How does a binder grip a surface that is partly greasy, partly charged and partly bare backbone? This site on a bacterial DUF2993 domain-containing protein posed that problem: its strands mixed hydrophobic, polar and charged side chains, next to a loop with two glycines. The binder was a nanobody. All structures and outcomes here were computed, and no affinity was measured.

Target sequence: MGFVKELKVGAVEAVFRNVELDFGLVVESFEIRGSGATVDLKSGGLQLPSPGHAKAVVTEGAIQALLTKQAPAQVRDFSVQISGGLIYVEAKAQVVVTIPVKAVCTIEIRDGKRLEVVLKQADVLGGAAKNLIESQLDKINPIFDVADLPIEVNLLSVEADGGRVVVLGDVVGVRR

Starting nanobody: EVQLVESGGGLVQAGGSLRLSCVASGITIEDHIMAWYRQPPGNERDWVATIVLELTLYADSVKGRFTVSRDNAKNTLYLQMNSLEPEDTATYYCWDDNNDIWGQGTLVTVSS

Co-folded model of the target and the binder:
Amino acid sequence: MGFVKELKVGAVEAVFRNVELDFGLVVESFEIRGSGATVDLKSGGLQLPSPGHAKAVVTEGAIQALLTKQAPAQVRDFSVQISGGLIYVEAKAQVVVTIPVKAVCTIEIRDGKRLEVVLKQADVLGGAAKNLIESQLDKINPIFDVADLPIEVNLLSVEADGGRVVVLGDVVGVRR
Amino acid sequence: EVQLVESGGGLVQAGGSLRLSCVASGITIEDHIMAWYRQPPGNERDWVATIVLELTLYADSVKGRFTVSRDNAKNTLYLQMNSLEPEDTATYYCWDDNNDIWGQGTLVTVSS
Repeated sequence: MGFVKELKVGAVEAVFRNVELDFGLVVESFEIRGSGATVDLKSGGLQLPSPGHAKAVVTEGAIQALLTKQAPAQVRDFSVQISGGLIYVEAKAQVVVTIPVKAVCTIEIRDGKRLEVVLKQADVLGGAAKNLIESQLDKINPIFDVADLPIEVNLLSVEADGGRVVVLGDVVGVRR
Repeated sequence: EVQLVESGGGLVQAGGSLRLSCVASGITIEDHIMAWYRQPPGNERDWVATIVLELTLYADSVKGRFTVSRDNAKNTLYLQMNSLEPEDTATYYCWDDNNDIWGQGTLVTVSS
């Protein structure tokens, strides 16, 4: 009886709330669900013979807070609205005078690993205000990178609606 | 008067297809943010698809099965629905984000 002892588990569910990431983004909820997992009793490690599921929810308030935290003094009063696959960003830019800025963005997955906010349209007076918005996006992107997680995740889809971004992924293992 | 009028709804068997139309009058929709929403019986209104110029976006539940498009000459928004499932049963609404107006809706029933 020299075998390493293992537990076979029919289902695994974990839910984490208000997860603060290094760049200041707050993830409202992060769920992991797996079926048919093996737990190594010696190490406490978890093995998933089939990919599990991951779900993350980020609110428009969290994105607004991230933009505000990273903004230069010239860009203020961010408002973020998430609906219909789009992220609507409004702000006030102080260049020579105060100019309202409106931007329409998407959220996109890069290489199955990163989430980025991508500018699609801007309704601004003057190119300087647009450049400030683009510079702000460069500072916050990627807003999420799975390489920073202790679990191996492939990002599959993102949906932006109802005041939130929902990201789905496969959990293929647990990093040491 | 400014109106969006949906049509093309009906009863269809699972696996079938329908094409919904939304004709706009009193406004020109060519450069508007336009969307389809649906309301399943007894449930809240859910986003289905959005079109902005060349950009199309879809809810995960319909990706690969539904296609949104626009014919600017006819001032009409379309939703092509393929591989329909009973869960697609809903009243489908056309929405113009620029004017915040909705159509009256068209009922789609998918039977198993």

Residues are numbered sequentially along each chain, without an antibody numbering scheme. Each trial mutated the best nanobody so far, called the reference, and was compared with it.

## Trial 1: Ile33Val

Ile33, in the binder's CDR1 loop, rested against the target's Leu86 and Tyr88. The Ile33Val variant was predicted to bind far less tightly than the reference. No reliable binding arrangement emerged. Valine is one carbon shorter and may have fallen short of this hydrophobic patch.

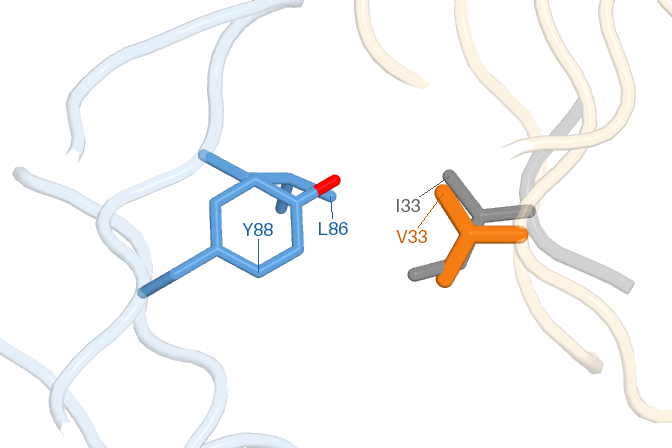
Ile33Val near Leu86 and Tyr88, with the old side chain gray, the new one orange and target residues blue. The close-ups each come from a single predicted structure, whose polar contacts are dashed; the text goes by what most predictions agree on, which may be fewer bonds.

## Trial 2: Ile33Leu/Asp97Glu

This trial changed Ile33 along with CDR3's Asp97, which touched and hydrogen-bonded to the target's Tyr88. The resulting complex was predicted to be much looser than the reference's. The binder could not be placed with confidence. Leucine moves a branch and glutamate adds length, so either might have disturbed the fit.

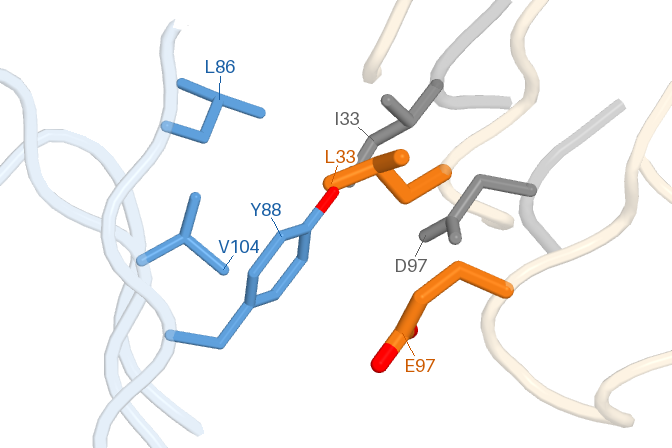
Ile33Leu/Asp97Glu near the target's Leu86, Tyr88 and Val104.

## Trial 3: Glu30Ser

Glu30, in CDR1, had no consistent contact with the target. In terms of predicted binding, Glu30Ser was neither a gain nor a loss. Serine found no lasting partner either, which probably explains why removing the charge mattered so little. The reference stayed.

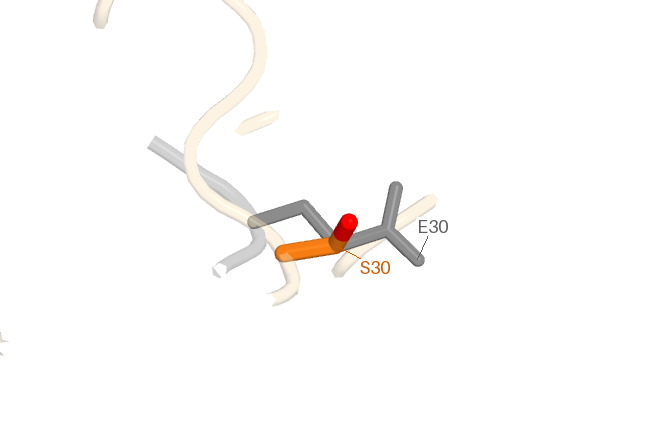
Glu30Ser, with no target residue close enough to draw.

## Trial 4: Leu57Asn/Asp97Met

CDR2's Leu57 lay against the target's Gly85, Leu86 and Thr106, while Asp97 engaged Tyr88. In the Leu57Asn/Asp97Met variant, predicted recognition of the target was far poorer. No convincing complex formed. Putting an amide on a largely nonpolar surface and removing Tyr88's hydrogen-bond partner could each have been costly.

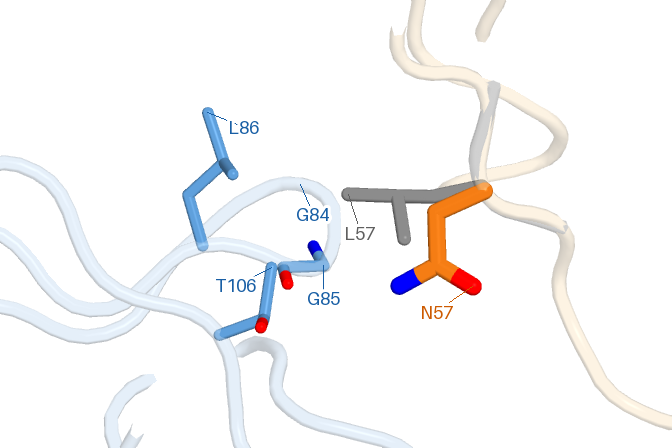
Leu57Asn, laid onto the earlier pose, near the target's Gly84, Gly85, Leu86 and Thr106.

## Trial 5: Leu57Val

Here Leu57 alone changed, at its contact with the target's Gly85, Leu86 and Thr106. The prediction made Leu57Val strongly unfavorable to binding. It gave no dependable pose. Valine kept the position hydrophobic, so the likely problem was too little reach.

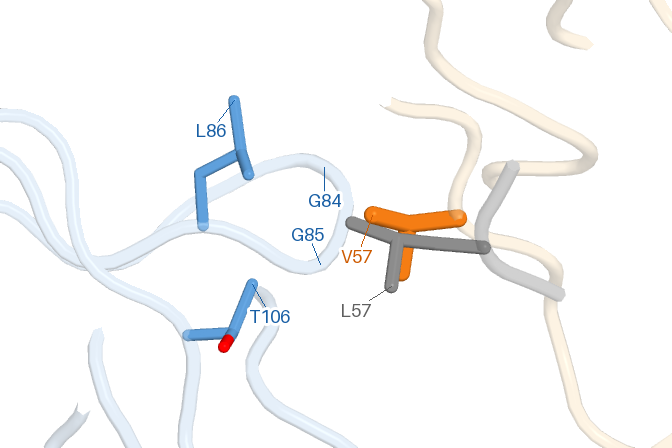
Leu57Val near the target's Gly84, Gly85, Leu86 and Thr106.

## Trial 6: Thr50Ser/Leu57Trp

CDR2's Thr50 hydrogen-bonded to the backbone of the target's Gly84, beside the patch that Leu57 covered. With Thr50Ser/Leu57Trp in place, predicted binding was much weaker. The binder's placement became uncertain. Serine kept the hydroxyl but lost a methyl, and tryptophan may have been too bulky; their effects could not be separated.

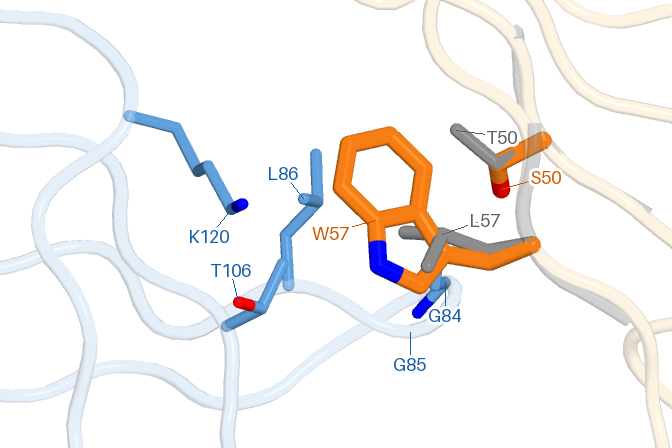
Thr50Ser/Leu57Trp, laid onto the earlier pose, near the target's Gly84, Gly85, Leu86, Thr106 and Lys120.

## Trial 7: Thr56Pro/Asp97Glu

CDR2's Thr56 made no persistent target contact, whereas Asp97 hydrogen-bonded to the target's Tyr88. The Thr56Pro/Asp97Glu variant was predicted to bind more tightly and became the reference.

Pro56 also stayed off the target. Glu97 leaned on Tyr88 without the hydrogen bond, and the binder's Asp60 lost its bond to the target's Ser157. These contacts did not explain the gain, though proline may have stiffened the loop. Glutamate's presence here also cast suspicion on Ile33Leu in trial 2.

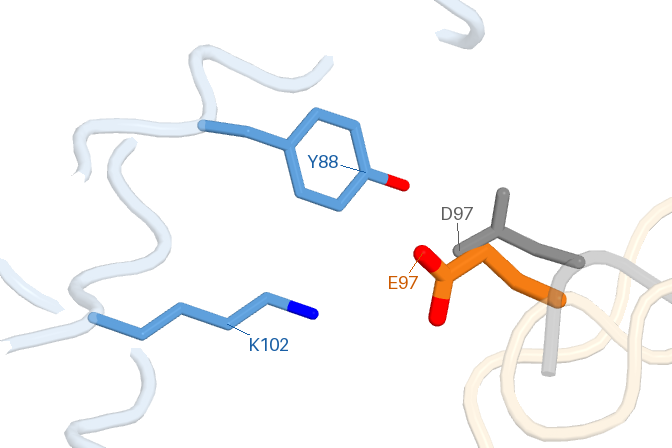
Asp97Glu near the target's Tyr88 and Lys102.

## Trial 8: Ile33Leu/Val52Thr

In the new reference, Ile33 touched the target's Leu86 and Val104, and CDR2's Val52 grazed Leu86 and Gln121. The complex bearing Ile33Leu/Val52Thr was modelled as far looser.

The binder docked differently: Leu33 met Tyr88, while Thr52 touched the target's Lys102 and Asp123, hydrogen-bonding to the latter. That new bond apparently could not make up for the original fit, although neither mutation could be blamed alone.

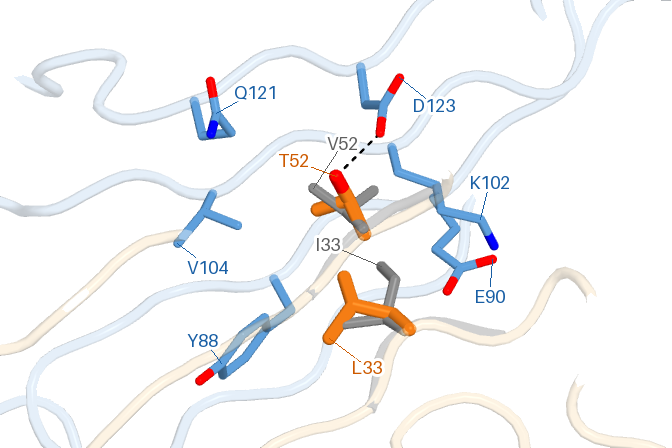
Ile33Leu/Val52Thr, with the old binder laid onto the new pose, near the target's Tyr88, Glu90, Lys102, Val104, Gln121 and Asp123.

## Trial 9: Leu55Phe

Leu55, in CDR2, sat against the target's Lys120. For predicted binding, Leu55Phe was an improvement, and it was carried forward.

Phe55 kept that contact, perhaps because a flat ring suits lysine's hydrocarbon stem. Hydrogen bonds also appeared from the binder's Asp31 backbone to the target's Gln121, and from its Trp47 to the target's Gly84 backbone, so the benefit may have been partly indirect.

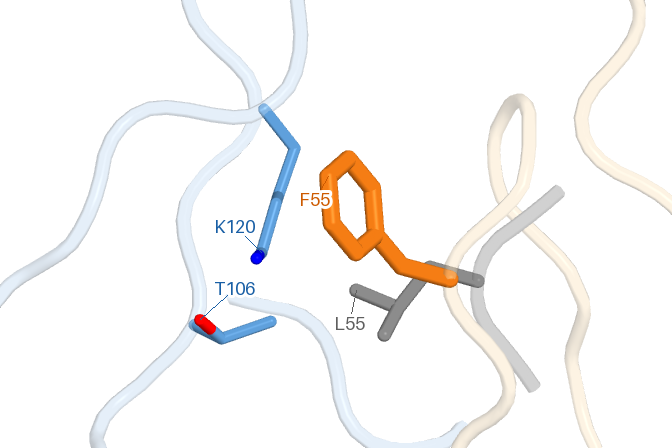
Leu55Phe near the target's Thr106 and Lys120.

## Trial 10: Val52Gln

Val52 now nestled against the target's Lys120 and Gln121. In the Val52Gln variant, computed recognition was far poorer than in the reference. No credible pose was found. Glutamine is longer and more polar, and may have disrupted a spot suited to a compact hydrophobic group.

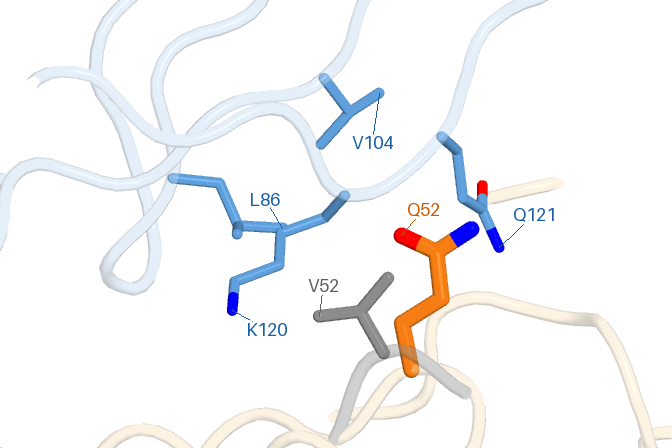
Val52Gln, laid onto the earlier pose, near the target's Leu86, Val104, Lys120 and Gln121.

## Trial 11: Ile33Trp

Ile33 by now contacted the target's Leu86, Val104 and Gln121. Placed in the reference, Ile33Trp appeared highly unfavorable to predicted binding. The complex had no well-defined arrangement. Since shrinking this residue had also been costly, the site probably called for a particular size and shape.

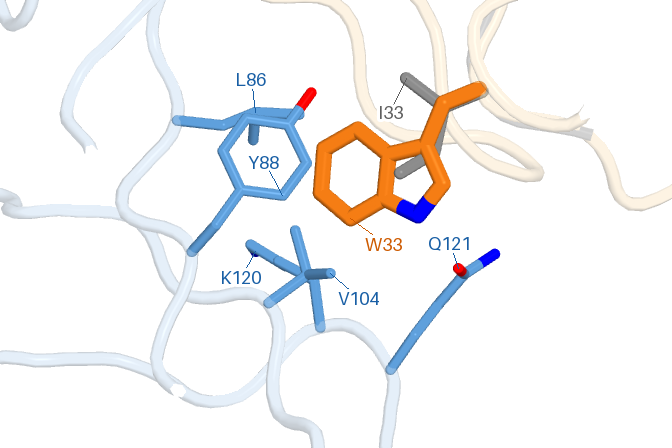
Ile33Trp, laid onto the earlier pose, near the target's Leu86, Tyr88, Val104, Lys120 and Gln121.

## Trial 12: Ile33Lys/Phe55Tyr

Ile33 held the same contacts, and Phe55 lay on the target's Lys120. With Ile33Lys/Phe55Tyr in place, binding was expected to be much weaker. No trustworthy pose resulted. Burying a charge against Leu86 and Val104 was a plausible cause, but this trial alone could not clear the tyrosine.

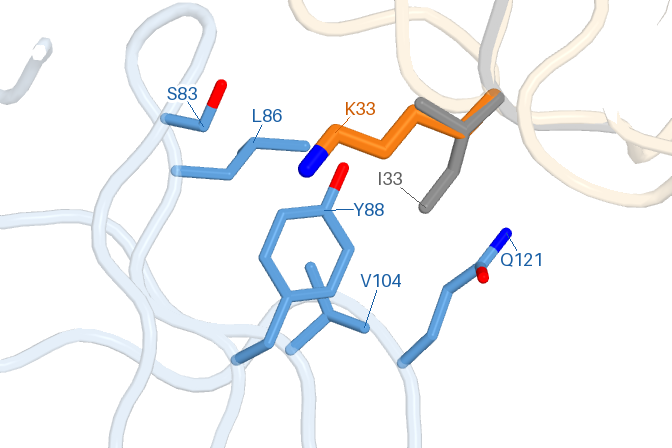
Ile33Lys, laid onto the earlier pose, near the target's Ser83, Leu86, Tyr88, Val104 and Gln121.

## Trial 13: Leu57Ile

Leu57 still covered the target's Gly85, Leu86 and Thr106. The Leu57Ile variant was predicted to bind more tightly and took over as the reference.

Ile57 touched the same residues, so the contacts offered no direct explanation. Isoleucine branches next to the backbone, as valine does, but retains leucine's volume. That combination may have fitted the surface more closely.

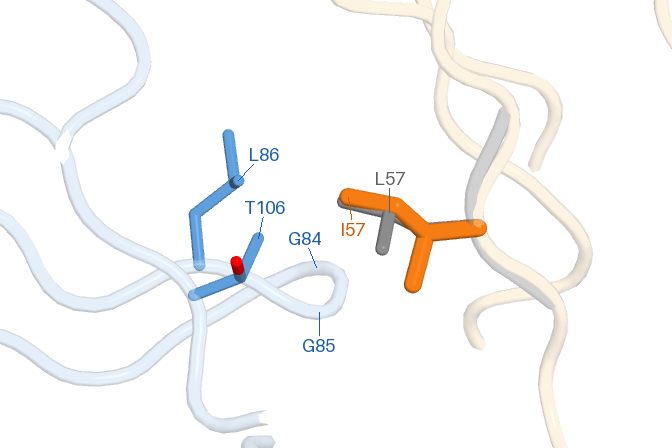
Leu57Ile near the target's Gly84, Gly85, Leu86 and Thr106.

## Trial 14: Phe55Trp

In this reference, Phe55 only brushed the target's Lys120. The complex bearing Phe55Trp was predicted to be looser. Trp55 actually made fuller contact with Lys120, so contact alone did not account for the loss. The larger ring may have shifted the loop unfavorably, and phenylalanine was kept.

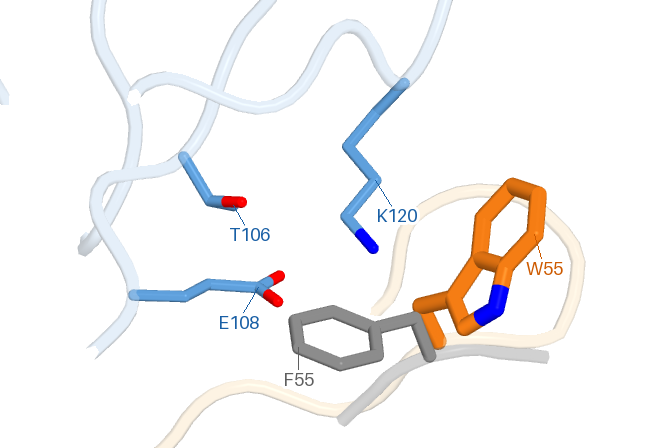
Phe55Trp near the target's Thr106, Glu108 and Lys120.

## Trial 15: Glu97Met

Glu97 rested on the target's Tyr88. In terms of predicted binding, Glu97Met was a large step backward.

Met97 still touched Tyr88, and the binder's Tyr37 even gained hydrogen bonds to the target's Gly84 backbone and Asp161. The contacts left the loss unexplained, but an acidic group may matter here in a way that packing cannot replace.

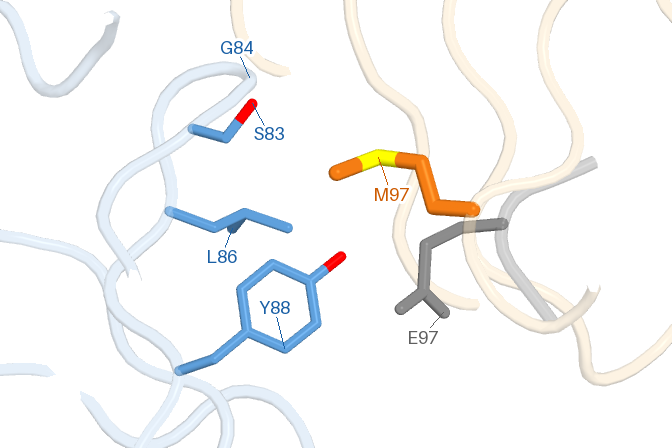
Glu97Met near the target's Ser83, Gly84, Leu86 and Tyr88.

## Trial 16: Phe55Tyr

This mutation added a hydroxyl to Phe55, which skimmed the target's Lys120. Predicted recognition was about equal to that of the reference, which was retained.

Tyr55 touched Lys120 just as lightly, while the binder's Tyr37 gained a hydrogen bond to the target's Ser83. The hydroxyl seemed tolerated, pointing to Ile33Lys as the main problem in trial 12.

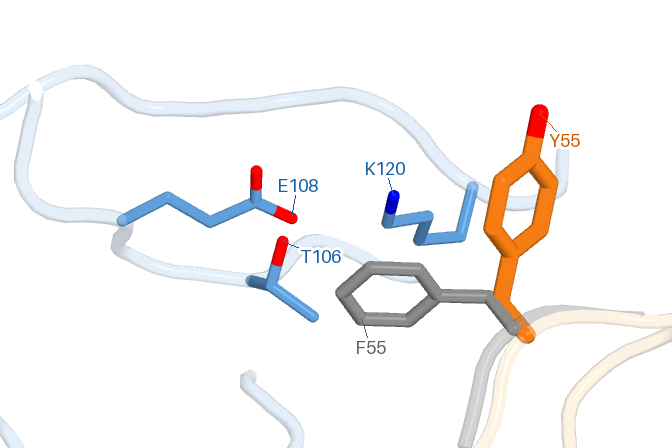
Phe55Tyr near the target's Thr106, Glu108 and Lys120.

## Trial 17: Leu53Arg

CDR2's Leu53 made only glancing contact with the target's Lys120 and Gln121. In the prediction, Leu53Arg proved strongly unfavorable to binding. The binder had no settled position. Arginine may have been repelled by Lys120, a risk even where the original contact is light.

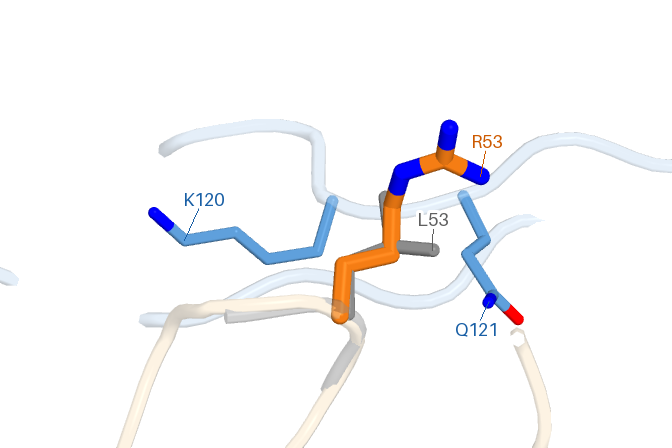
Leu53Arg, laid onto the earlier pose, near the target's Lys120 and Gln121.

## Trial 18: Glu97Asp

This mutation shortened Glu97, which lay against the target's Tyr88, back to the starting residue. With Glu97Asp in place, predicted binding was about the same, and the reference stood.

Asp97 also rested on Tyr88, suggesting that charge mattered more than length. By inference, Thr56Pro may have supplied trial 7's gain, though it was never tested alone.

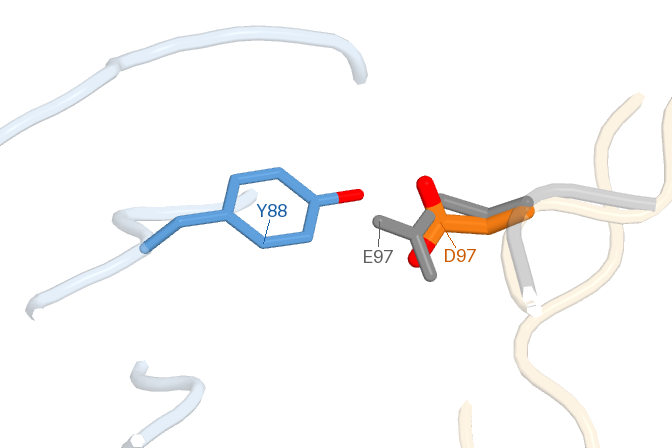
Glu97Asp near the target's Tyr88.

## What this target wants

The best design came from trial 13 and carried Leu55Phe/Thr56Pro/Leu57Ile/Asp97Glu. It was predicted to bind far better than the start, with a confidently modelled interface.

Final nanobody: EVQLVESGGGLVQAGGSLRLSCVASGITIEDHIMAWYRQPPGNERDWVATIVLEFPIYADSVKGRFTVSRDNAKNTLYLQMNSLEPEDTATYYCWDENNDIWGQGTLVTVSS

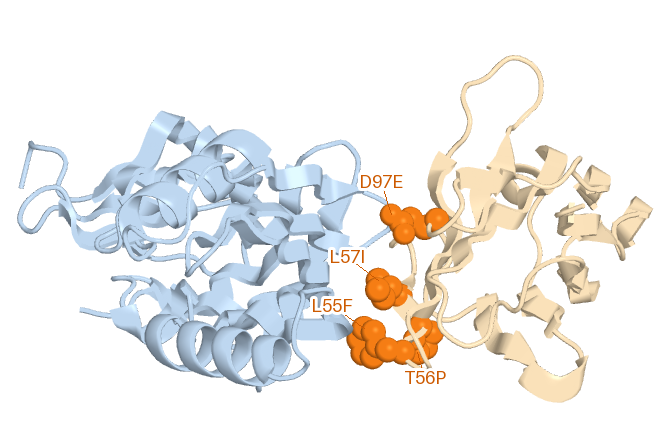
The final complex, with the target pale blue, the binder pale orange and side chains that differ from the start as orange spheres.

The predictions favored closely fitted aliphatic side chains around the target's Leu86: the binder's Ile33, which also reached Val104 and Gln121, Val52 beside Gln121, and Ile57 over Gly85 and Thr106. The binder's Thr50 touched Leu86 too and hydrogen-bonded to the Gly84 backbone. In the framework, Trp47 covered the target's two glycines, Glu159 and Asp161. Asp60 hydrogen-bonded to the target's Ser157 and, through backbone, to Glu159, despite the nearby like charge. Neither framework residue was varied.

Around this core, the predictions favored either acidic residue at binder position 97, against Tyr88, and phenylalanine or tyrosine at 55, near Lys120. Proline at 56 possibly helped by shaping the loop. They disfavored shrinking 33 or 57, glutamine at 52, arginine at 53, tryptophan at 33 or 55, and methionine at 97; leucine and lysine at 33 also looked costly. Extra contacts alone did not ensure better predicted binding, and the choice of side chain around Leu86 appeared to matter down to a single methyl group.